Interviewer: The target is a stress responsive protein from Eubacteriales, and the binder is an antibody Fv. The target's sequence: MIKHVVCQKFADKQDAQQAAEMLRALVGVIPSLKSMEVGIDFLGSERSYDLVLIAEFENEEGLHAYDAHPAHGEVRKFIRAHRTGTVSVDFYC
The starting design, heavy then light variable domain: VH: EVQLVESGGDLVKPGGSLKLSCAASGFTFSDHWMSWVRQTPDKRLEWVATILRVGSYGYYPDTVKGRFTISRDNAKNTLYLQMSSLKSEDTAMYYCTRSIREEGGIPTAMDYWGQGTSVTVSS VL: NIMMTQSPSSLAVSAGEKVTMNCKSSQSLINYAKGKYSLAWYQQKPGQSPKLLIYWASTRESGVPDRFTGSGSGTDFTLTISSVQTEDLAVYYCHQYLYIFSHTFGGGTKLEIK

In silico complex, binder last:
């Protein structure tokens, strides 16, 4: 089991809301995506990001299939066009 | 009563532009994904565009991508379709549609359709 | 792109008869979170807009008569009208909504009453 955790930062918080809506719409349509949780930051501290996704995959092949899936491509395009920062951690669990 | 009322359909020449509107009432407009679907003269139904609740991103098939822009004004309960570089193939009845509200925000069927507005692209 | 093939293109039956029409997709329409298929059926009566009958392949929309039944799985789907009424004269369309960026309608089945 792999967890894929990505935090995104946006200049316009409406873009974080839009990205979250687009990410949540992936649930159930990408076979290798076992689960996904998407959160919007409420704290707004100096080191806070705006959005987090937490996704689960059976293995690394599943993660690569998710990354390459056409359904993921549209949300990736939107996020790349609007994000000002991103960090991620991928780990075995 | 849920109502969707389209307007702005007209006769235009190829290469022209047109903006369609859809006035929504009887439901919480901002809770629903909205779409445009067109019916061509041969009675085929074709999806044209979908816009999510936040409203800053639209989805399109390749046939209209780059020429059509879907937008919404949640304060005015209105959906729009800006059409440009119109072609004869764009001749159709254009329907405003509402998607079923689904917990979690996933794609669903269209449970309400307006009466449509007619667009004719002809020399 | 997900292709949708609908058959037959038209049929005529007498009132009271059972009608079956089919819709086939070029790939599975399963939504893994719902455990259901992203497939809808619409009825369009002459001079009217389409009206939703069935969604998630077999869920009847509120107000739709019990004689309308959706069934099927994977890539093969069926709309059945158990006892056709004269007011059922319409074109019937299937619709796949698997991805947010992809919606495809079948070509329609025209039902006529003899």
């Amino acid at each position: 089991m792999i967890k894929h955790v990505v935090c995104q930062k946006f200049a316009d918080k409406q873009d974080a809301q839009q990205a979250a809506e687009m990410l949540r719409a992936l649930v159930g349509v990408i076979p290798s995506l076992k689960s996904m949780e998407v959160g919007i930051d409420f704290l707004g501290s100096e080191r806070s990001y705006d959005l987090v996704l937490i996704a689960e995959f059976e293995n690394e092949e599943g993660l690569h299939a998710y990354d390459a899936h056409p359904a993921h491509g549209e949300v990736r395009k939107f996020i790349r066009a609007h994000r000002t920062g991103t960090v991620s951690v991928d780990f075995y669990c | 009563e849920v109502q969707l009322v389209e307007s702005g359909g007209d006769l235009v020449k190829p290469g022209g532009s047109l903006k369609l509107s859809c006035a929504a009432s009887g439901f919480t407009f901002s809770d629903h994904w909205m779409s445009w679907v067109r019916q061509t003269p041969d009675k085929r139904l074709e999806w044209v565009a979908t816009i999510l609740r936040v409203g800053s991103y639209g989805y399109y098939p390749d046939t209209v991508k780059g020429r059509f822009t879907i937008s919404r004004d949640n304060a005015k309960n209105t959906l729009y379709l800006q059409m440009s570089s119109l072609k004869s193939e764009d001749t159709a009845m254009y329907y405003c549609t509402r998607s079923i509200r689904e917990e979690g925000g996933i794609p669903t069927a269209m449970d309400y359709w307006g009466q449509g507005t007619s667009v004719t692209v002809s020399s | 792109n997900i292709m949708m093939t609908q058959s037959p293109s038209s049929l005529a039956v007498s009132a009271g008869e059972k009608v079956t029409m089919n819709c086939k997709s070029s790939q599975s329409l399963i939504n893994y979170a719902k455990g259901k298929y992203s497939l809808a059926w619409y009825q369009q009566k002459p001079g009217q807009s389409p009206k939703l009958l069935i969604y998630w392949a077999s869920t009847r929309e509120s107000g739709v008569p019990d004689r309308f039944t959706g069934s099927g799985s994977g890539t093969d789907f069926t709309l059945t009208i158990s006892s056709v009424q004269t007011e059922d004269l319409a074109v019937y369309y299937c619709h796949q909504y698997l991805y947010i960026f992809s919606h495809t309608f079948g070509g329609g089945t025209k039902l006529e009453i003899k």
How does that design sit?

Designer: Its heavy chain lies along the target's helices, and its light chain covers the loop after them. H:R53 forms a salt bridge with the target's E21, and H:W33 hydrogen-bonds to E21 and packs on A25. H:L52 packs on E21 and M22, while H:Y57 and its neighbours line Q18, E74 and F78. On the light side, L:Y32 meets G28 and P31, and L:Y99 reaches V29, H69 and A71. H: and L: mark the binder's chains, each numbered sequentially. Nothing here is measured: the structures are modelled, and each effect rests on how a structure prediction model scores the interface.

Interviewer: Round 1 is L:Y32I. The tyrosine pairs backbone to backbone with the target's G28 and packs on G28 and P31. Briefly: L:Y32I and predicted binding?

Designer: Impairs it, by a large margin, so the parent stays. I32 keeps every listed contact, so the contacts don't explain the drop. Loss of the aromatic ring is a possible reason.

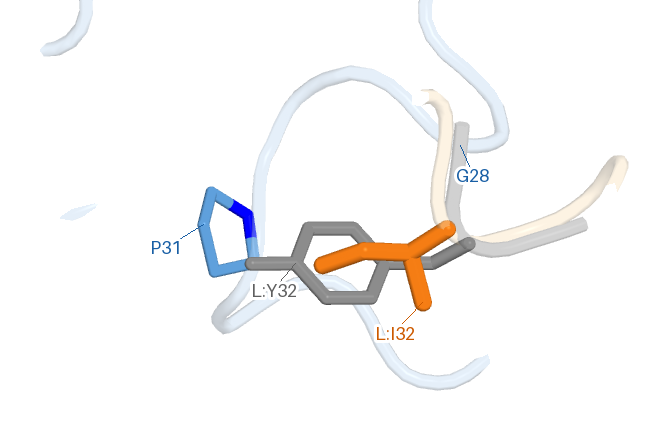
L:Y32I beside the target's G28 and P31, with the old side chain gray, the new one orange and the target's residues blue. Here and below, any dashes link polar atoms that lie close in one sampled model; the discussion ignores those that don't recur across predictions.

Interviewer: Round 2 is H:S56V. The serine hydrogen-bonds to the target's Q18 through both backbone and side chain. Should H:S56V be considered a gain-of-binding variant?

Designer: No, predicted binding is about neutral, and the edit isn't kept. V56 holds the backbone bond and packs on Q14, Q18 and F78, but H:Y59 stops packing on E74. Perhaps the added nonpolar contact merely offsets the lost polar one.

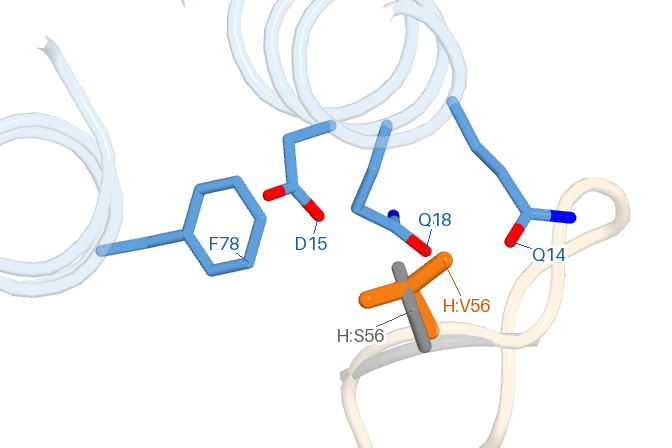
H:S56V among the target's Q14, D15, Q18 and F78.

Interviewer: Round 3 is H:R101Q, in CDR-H3. The arginine has no steady contact with the target. Would H:R101Q make the binder better?

Designer: Probably not; by prediction it looks about unchanged, and the parent stands. Q101 has no steady contact either, which likely explains the result.

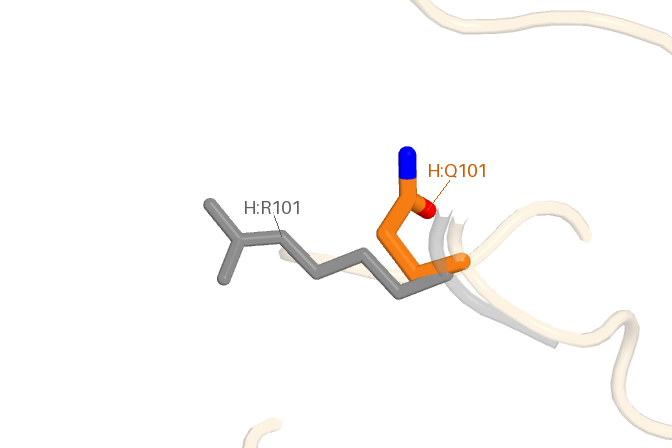
H:R101Q, with no target residue close enough to be drawn.

Interviewer: Round 4 pairs H:Y57R with H:G104R. Y57 packs on the target's Q18, M22 and F78 and hydrogen-bonds to Q18 and E74; G104 only grazes R24. Is binding better after these edits, or not?

Designer: Not. It's predicted to be much worse, and neither edit is kept. The model can't place the new interface reliably, so there are no new contacts to read. One suspicion is that R104 brings a positive charge near the target's own R24, but the two edits can't be separated.

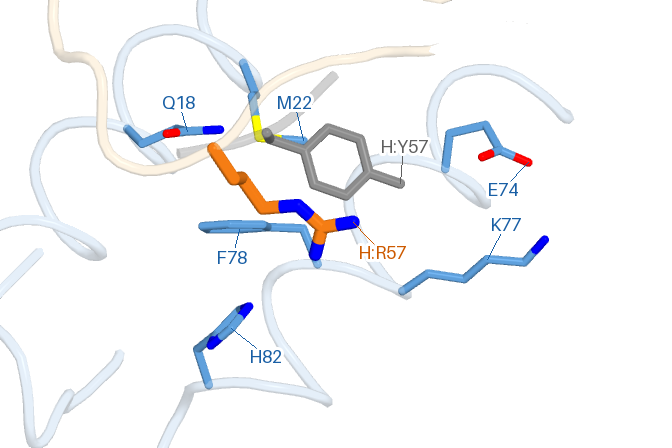
H:Y57R near the target's Q18, M22, E74 and F78.

Interviewer: Round 5 combines L:Y32A and L:I100Y. Y32 is the residue on G28 and P31; I100 lightly brushes the target's A25. Suppose both were introduced into the binder. What would happen to its binding?

Designer: It would probably weaken, the model says, so the parent holds. A32 keeps the backbone pairing and the G28 contact but loses P31. Y100 now packs on A25, while H:L52 and H:Y57 both come off M22. Alanine's small size may leave P31 uncovered; the share due to Y100 is unknown.

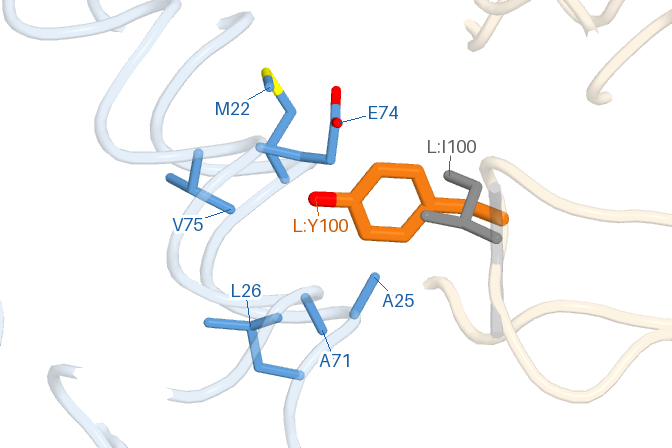
L:I100Y near the target's M22, A25, L26 and V75.

Interviewer: Round 6 is H:S56E with L:N31P. S56 bonds to the target's Q18, and N31 packs on G28. Briefly: this pair and predicted binding?

Designer: Impairs it, severely. The parent is unchanged, and the modelled pose is too uncertain to give contacts. E56 would put a negative charge close to the target's D15, a plausible problem, though P31 could be equally to blame.

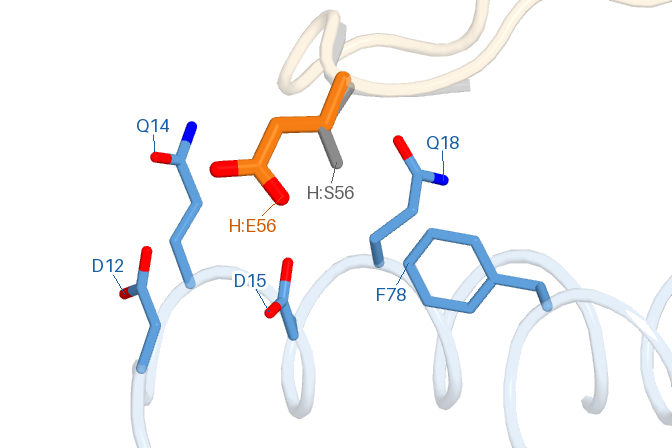
H:S56E, laid onto the parent's pose, near the target's Q14, D15, Q18 and F78.

Interviewer: Round 7 is H:L52Q plus L:Y32R. L52 packs on the target's E21 and M22, and Y32 covers G28 and P31. Should this pair be considered a gain-of-binding variant?

Designer: No, it loses binding, and by a lot, in the prediction. Neither edit goes forward. Again there is no dependable pose. Swapping a greasy leucine for polar glutamine beside M22 may hurt, but the pair hides each edit's share.

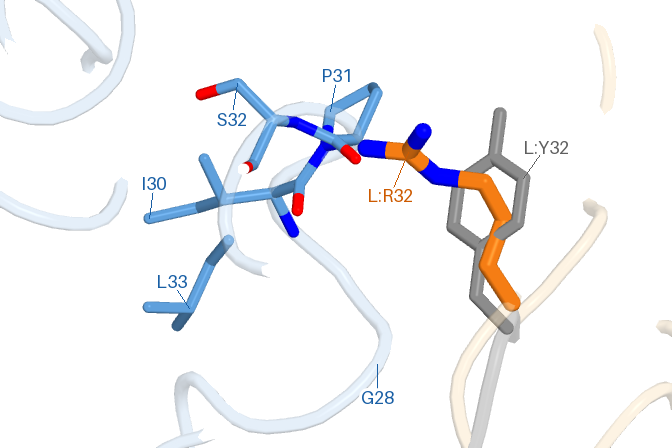
L:Y32R, laid onto the parent's pose, near the target's G28 and P31.

Interviewer: Round 8 is H:L52R with H:P107L. L52 is still on E21 and M22; P107 just grazes the target's A25. Would these edits make the binder better?

Designer: Probably not; it looks far worse in the model, and the parent remains. The contacts can't be read with confidence. A charged arginine is likely a poor stand-in for leucine against M22, though L107 may contribute.

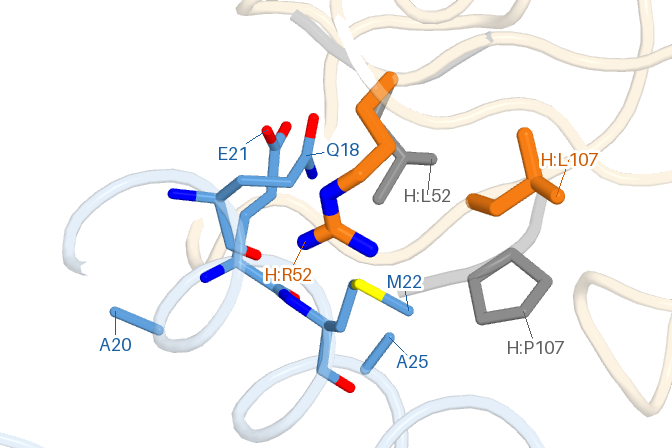
H:L52R and H:P107L, laid onto the parent's pose, near the target's Q18, E21, M22 and A25.

Interviewer: Round 9 puts glycine at two places, H:Y57G and L:Y32G. Y57 spans the target's Q18, M22, E74 and F78; Y32 sits on G28 and P31. Is binding better after the edits, or not?

Designer: Not. It's worse, by prediction, and both edits are dropped. G57 hardly meets Q18, and G32 keeps only its backbone pairing with G28. H:S56 and L:L98 gain some packing, on Q18 and V29. Glycine has no side chain to fill either space, which probably outweighs those gains.

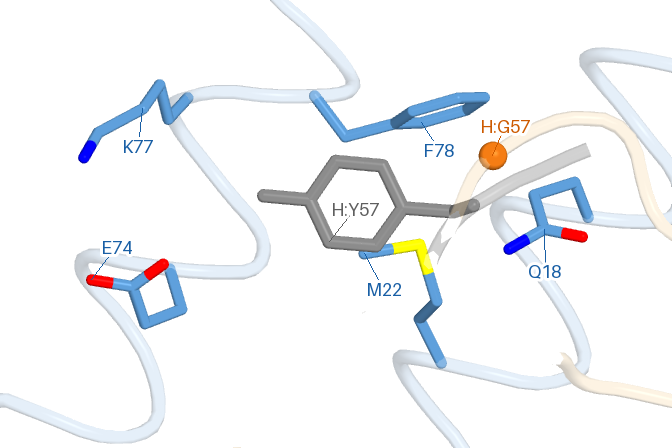
H:Y57G near the target's Q18, M22, E74 and F78.

Interviewer: Round 10 is H:Y57T with H:Y59F. Y57 has the contacts just described, and Y59 packs on the target's M22 and E74. Suppose both were introduced. What would happen to binding?

Designer: It would likely improve, the model suggests. Both edits are carried forward, making a new parent. T57 packs on Q18 and F78, and F59 on M22 alone. H:S56 now hydrogen-bonds through its side chain to Q14's backbone, and H:W33 packs on E21. Other contacts disappear, so the tally doesn't settle the matter. Losing a polar hydroxyl beside M22 may help, but the edits aren't separated.

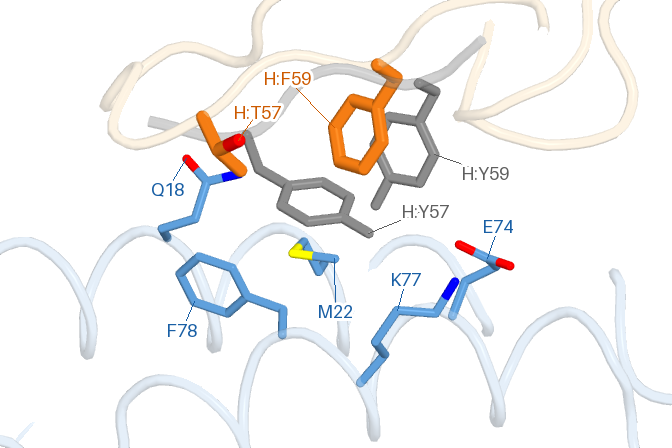
H:Y57T and H:Y59F near the target's Q18, M22, E74 and F78.

Interviewer: Round 11 is H:V54H with H:T57N. In this parent V54 packs on the target's Q14 and Q17 and bonds to E21 through its backbone; T57 packs on Q18 and F78. Briefly: the pair and predicted binding?

Designer: Impairs it, so T57 and V54 stay. H54 actually gains hydrogen bonds, to Q14 and Q17, while N57 packs only on F78 and bonds to Q18 through its backbone. Asparagine is more polar than threonine, perhaps a poorer match for F78, but H54 may share the blame.

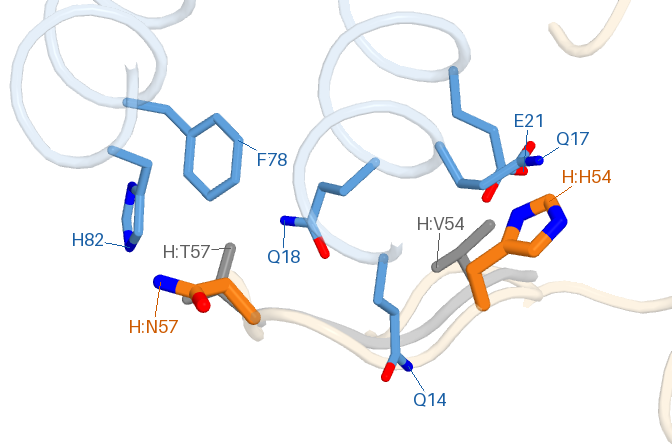
H:V54H and H:T57N near the target's Q14, Q17, Q18, E21 and F78.

Interviewer: Round 12 brings H:S56V back, now with L:A33V. S56 bonds to the target's Q14 and Q18 and packs on Q18; A33 packs on V27. Should this pair be considered a gain-of-binding variant?

Designer: Yes, it gains binding in the prediction, and both edits join the parent. V56 packs on Q14, Q18 and F78 and keeps its backbone bond to Q18. V33 covers G28 as well as V27. More nonpolar surface is the likely reason. H:S56V was neutral alone in the earlier parent, so the credit can't be assigned.

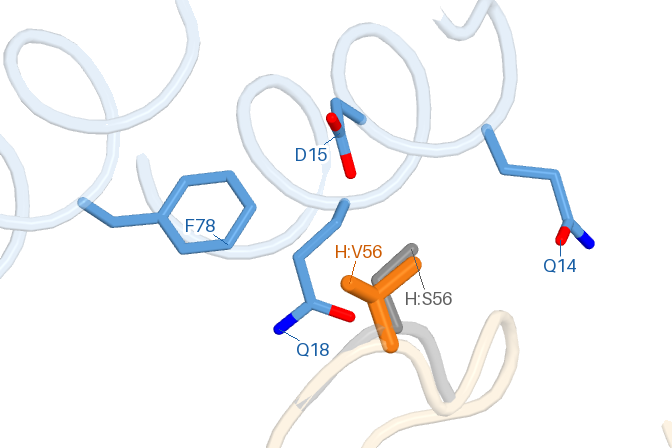
H:S56V among the target's Q14, D15, Q18 and F78.

Interviewer: Round 13 is L:N31S with L:Y99L. N31's side chain now bonds to the backbone of the target's V27, and the residue packs on G28; Y99 packs on V29, H69 and A71. Would these edits make the binder better?

Designer: Probably not; it looks worse in the model, and neither is kept. S31 only skims G28, and L99 retains V29 alone. Both new side chains are smaller and may simply reach less, but their effects are not separated.

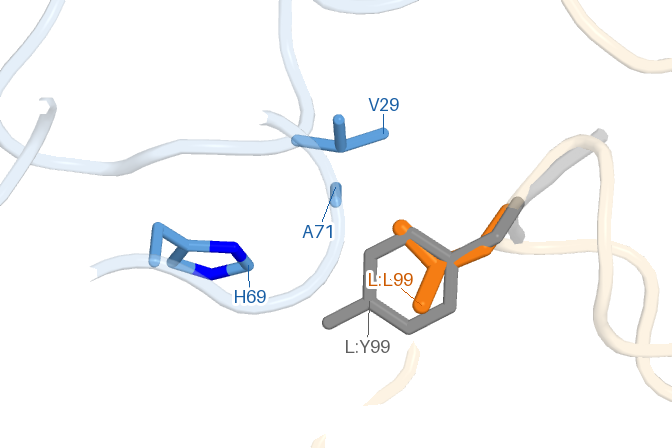
L:Y99L near the target's V29, H69 and A71.

Interviewer: Round 14 is L:N31D by itself, at the asparagine that bonds to V27 and packs on G28. Is binding better after L:N31D, or not?

Designer: Not. It's worse, according to the prediction, so N31 remains. D31 still packs on G28 but loses the bond to V27, and H:V54 comes off Q18. The likely cause is exchanging a neutral amide for a negative charge that no longer makes that bond.

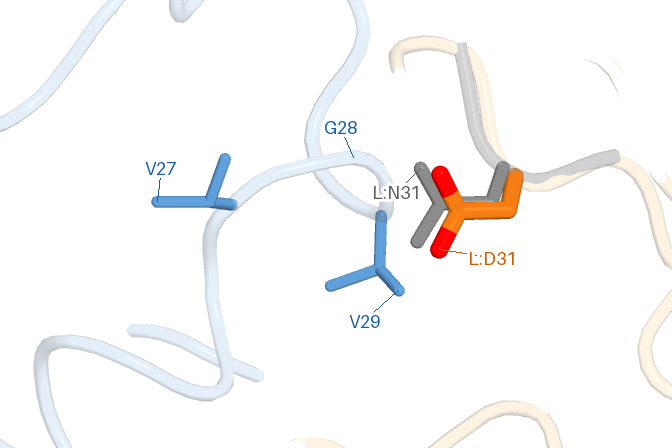
L:N31D near the target's V27, G28 and V29.

Interviewer: Round 15 is H:T57N with H:G105S. T57 packs on the target's Q18 and F78; G105 lightly touches E21, R24 and A25. Suppose both were introduced. What would happen to binding?

Designer: It would probably weaken, and greatly, in the model's view. The parent keeps T57 and G105. N57 holds F78 but loses Q18, while S105 touches what G105 did. Asparagine's greater polarity may again suit F78 poorly, yet S105 can't be cleared.

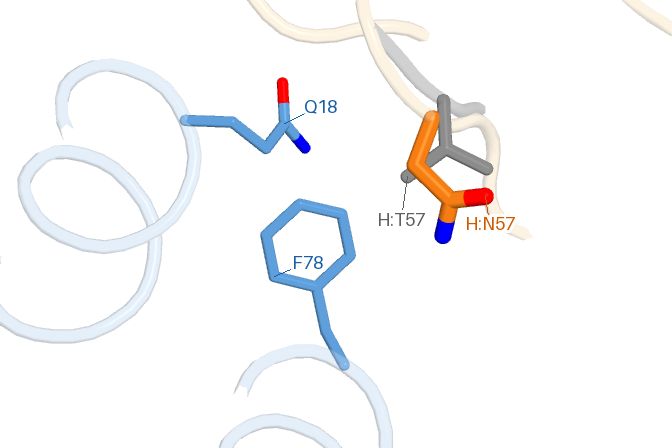
H:T57N near the target's Q18 and F78.

Interviewer: Round 16 is L:I100F alone. In the current parent, I100 packs on the target's M22. Briefly: L:I100F and predicted binding?

Designer: Improves it, and F100 enters the parent. It packs on M22, A25 and V75, and H:G55 regains a backbone bond to Q18. A larger, aromatic, nonpolar side chain likely covers this greasy patch better.

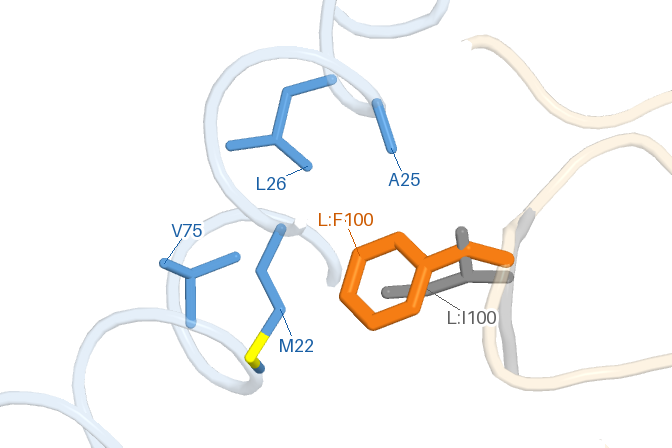
L:I100F near the target's M22, A25, L26 and V75.

Interviewer: Round 17 is H:V54Y with L:I30T. V54 packs on the target's Q17 and Q18 and bonds to E21 through its backbone; I30 barely meets G28. Should this pair be considered a gain-of-binding variant?

Designer: No, it loses binding, by prediction, and the parent stands. Y54 packs only on Q17, and H:L52 comes off M22. T30 meets G28 as faintly as before. Tyrosine may be too bulky here, though T30's part is unresolved.

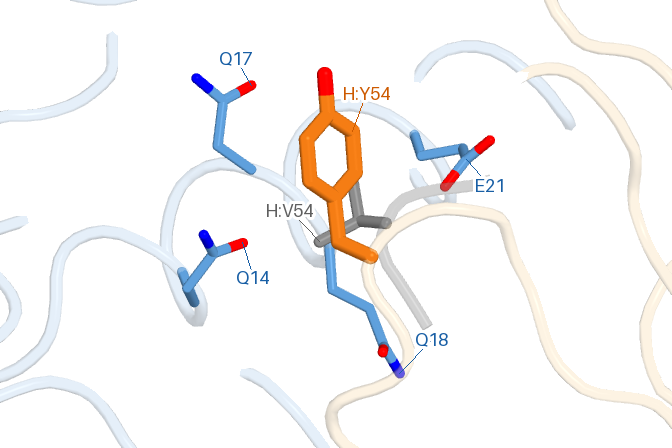
H:V54Y near the target's Q14, Q17, Q18 and E21.

Interviewer: So which design finishes as the overall best?

Designer: The parent from round 16, carrying H:Y57T, H:Y59F, H:S56V, L:A33V and L:I100F. Its binding is predicted to be far better than the start's, with a confidently modelled interface.
Final design: VH: EVQLVESGGDLVKPGGSLKLSCAASGFTFSDHWMSWVRQTPDKRLEWVATILRVGVTGFYPDTVKGRFTISRDNAKNTLYLQMSSLKSEDTAMYYCTRSIREEGGIPTAMDYWGQGTSVTVSS VL: NIMMTQSPSSLAVSAGEKVTMNCKSSQSLINYVKGKYSLAWYQQKPGQSPKLLIYWASTRESGVPDRFTGSGSGTDFTLTISSVQTEDLAVYYCHQYLYFFSHTFGGGTKLEIK

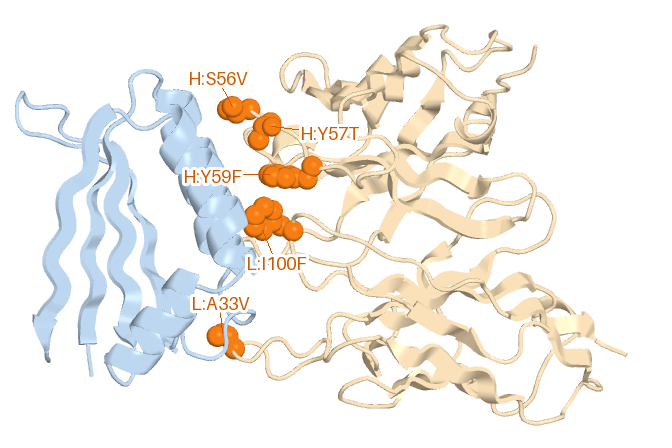
The whole final complex, with the target pale blue, the binder pale orange and the side chains that differ from the start as orange spheres.

Interviewer: What does this target want from a binder?

Designer: The predictions favor nonpolar side chains over the target's M22, A25 and V75. F at L:100 is the clearest case, since it was tried alone. F at H:59 and L at H:52 fit the same picture; Q and R at H:52 did badly, though always with a partner edit.

Around Q18 and F78, they favor compact residues: T at H:57, and V at H:56 and H:54. R, G and N at H:57 all came out lower, as did H and Y at H:54, but every one was paired. V at H:56 was neutral alone and part of a gain later; E there came with a collapse.

At the loop, keep Y at L:32. I alone was costly, and A, G and R fell in combinations. Keep N at L:31, where D alone lost the bond to V27. Y at L:99 looks worth keeping for its reach to H69 and A71, and V at L:33 shared in a gain.

H:W33 and H:R53 both engage E21, R53 through opposite charge, but neither was varied, so their importance is only inferred. H:R101 looks free to change, at least to Q. Above all, avoid placing charged or strongly polar side chains against the greasy patch, and avoid trimming the aromatic at L:32.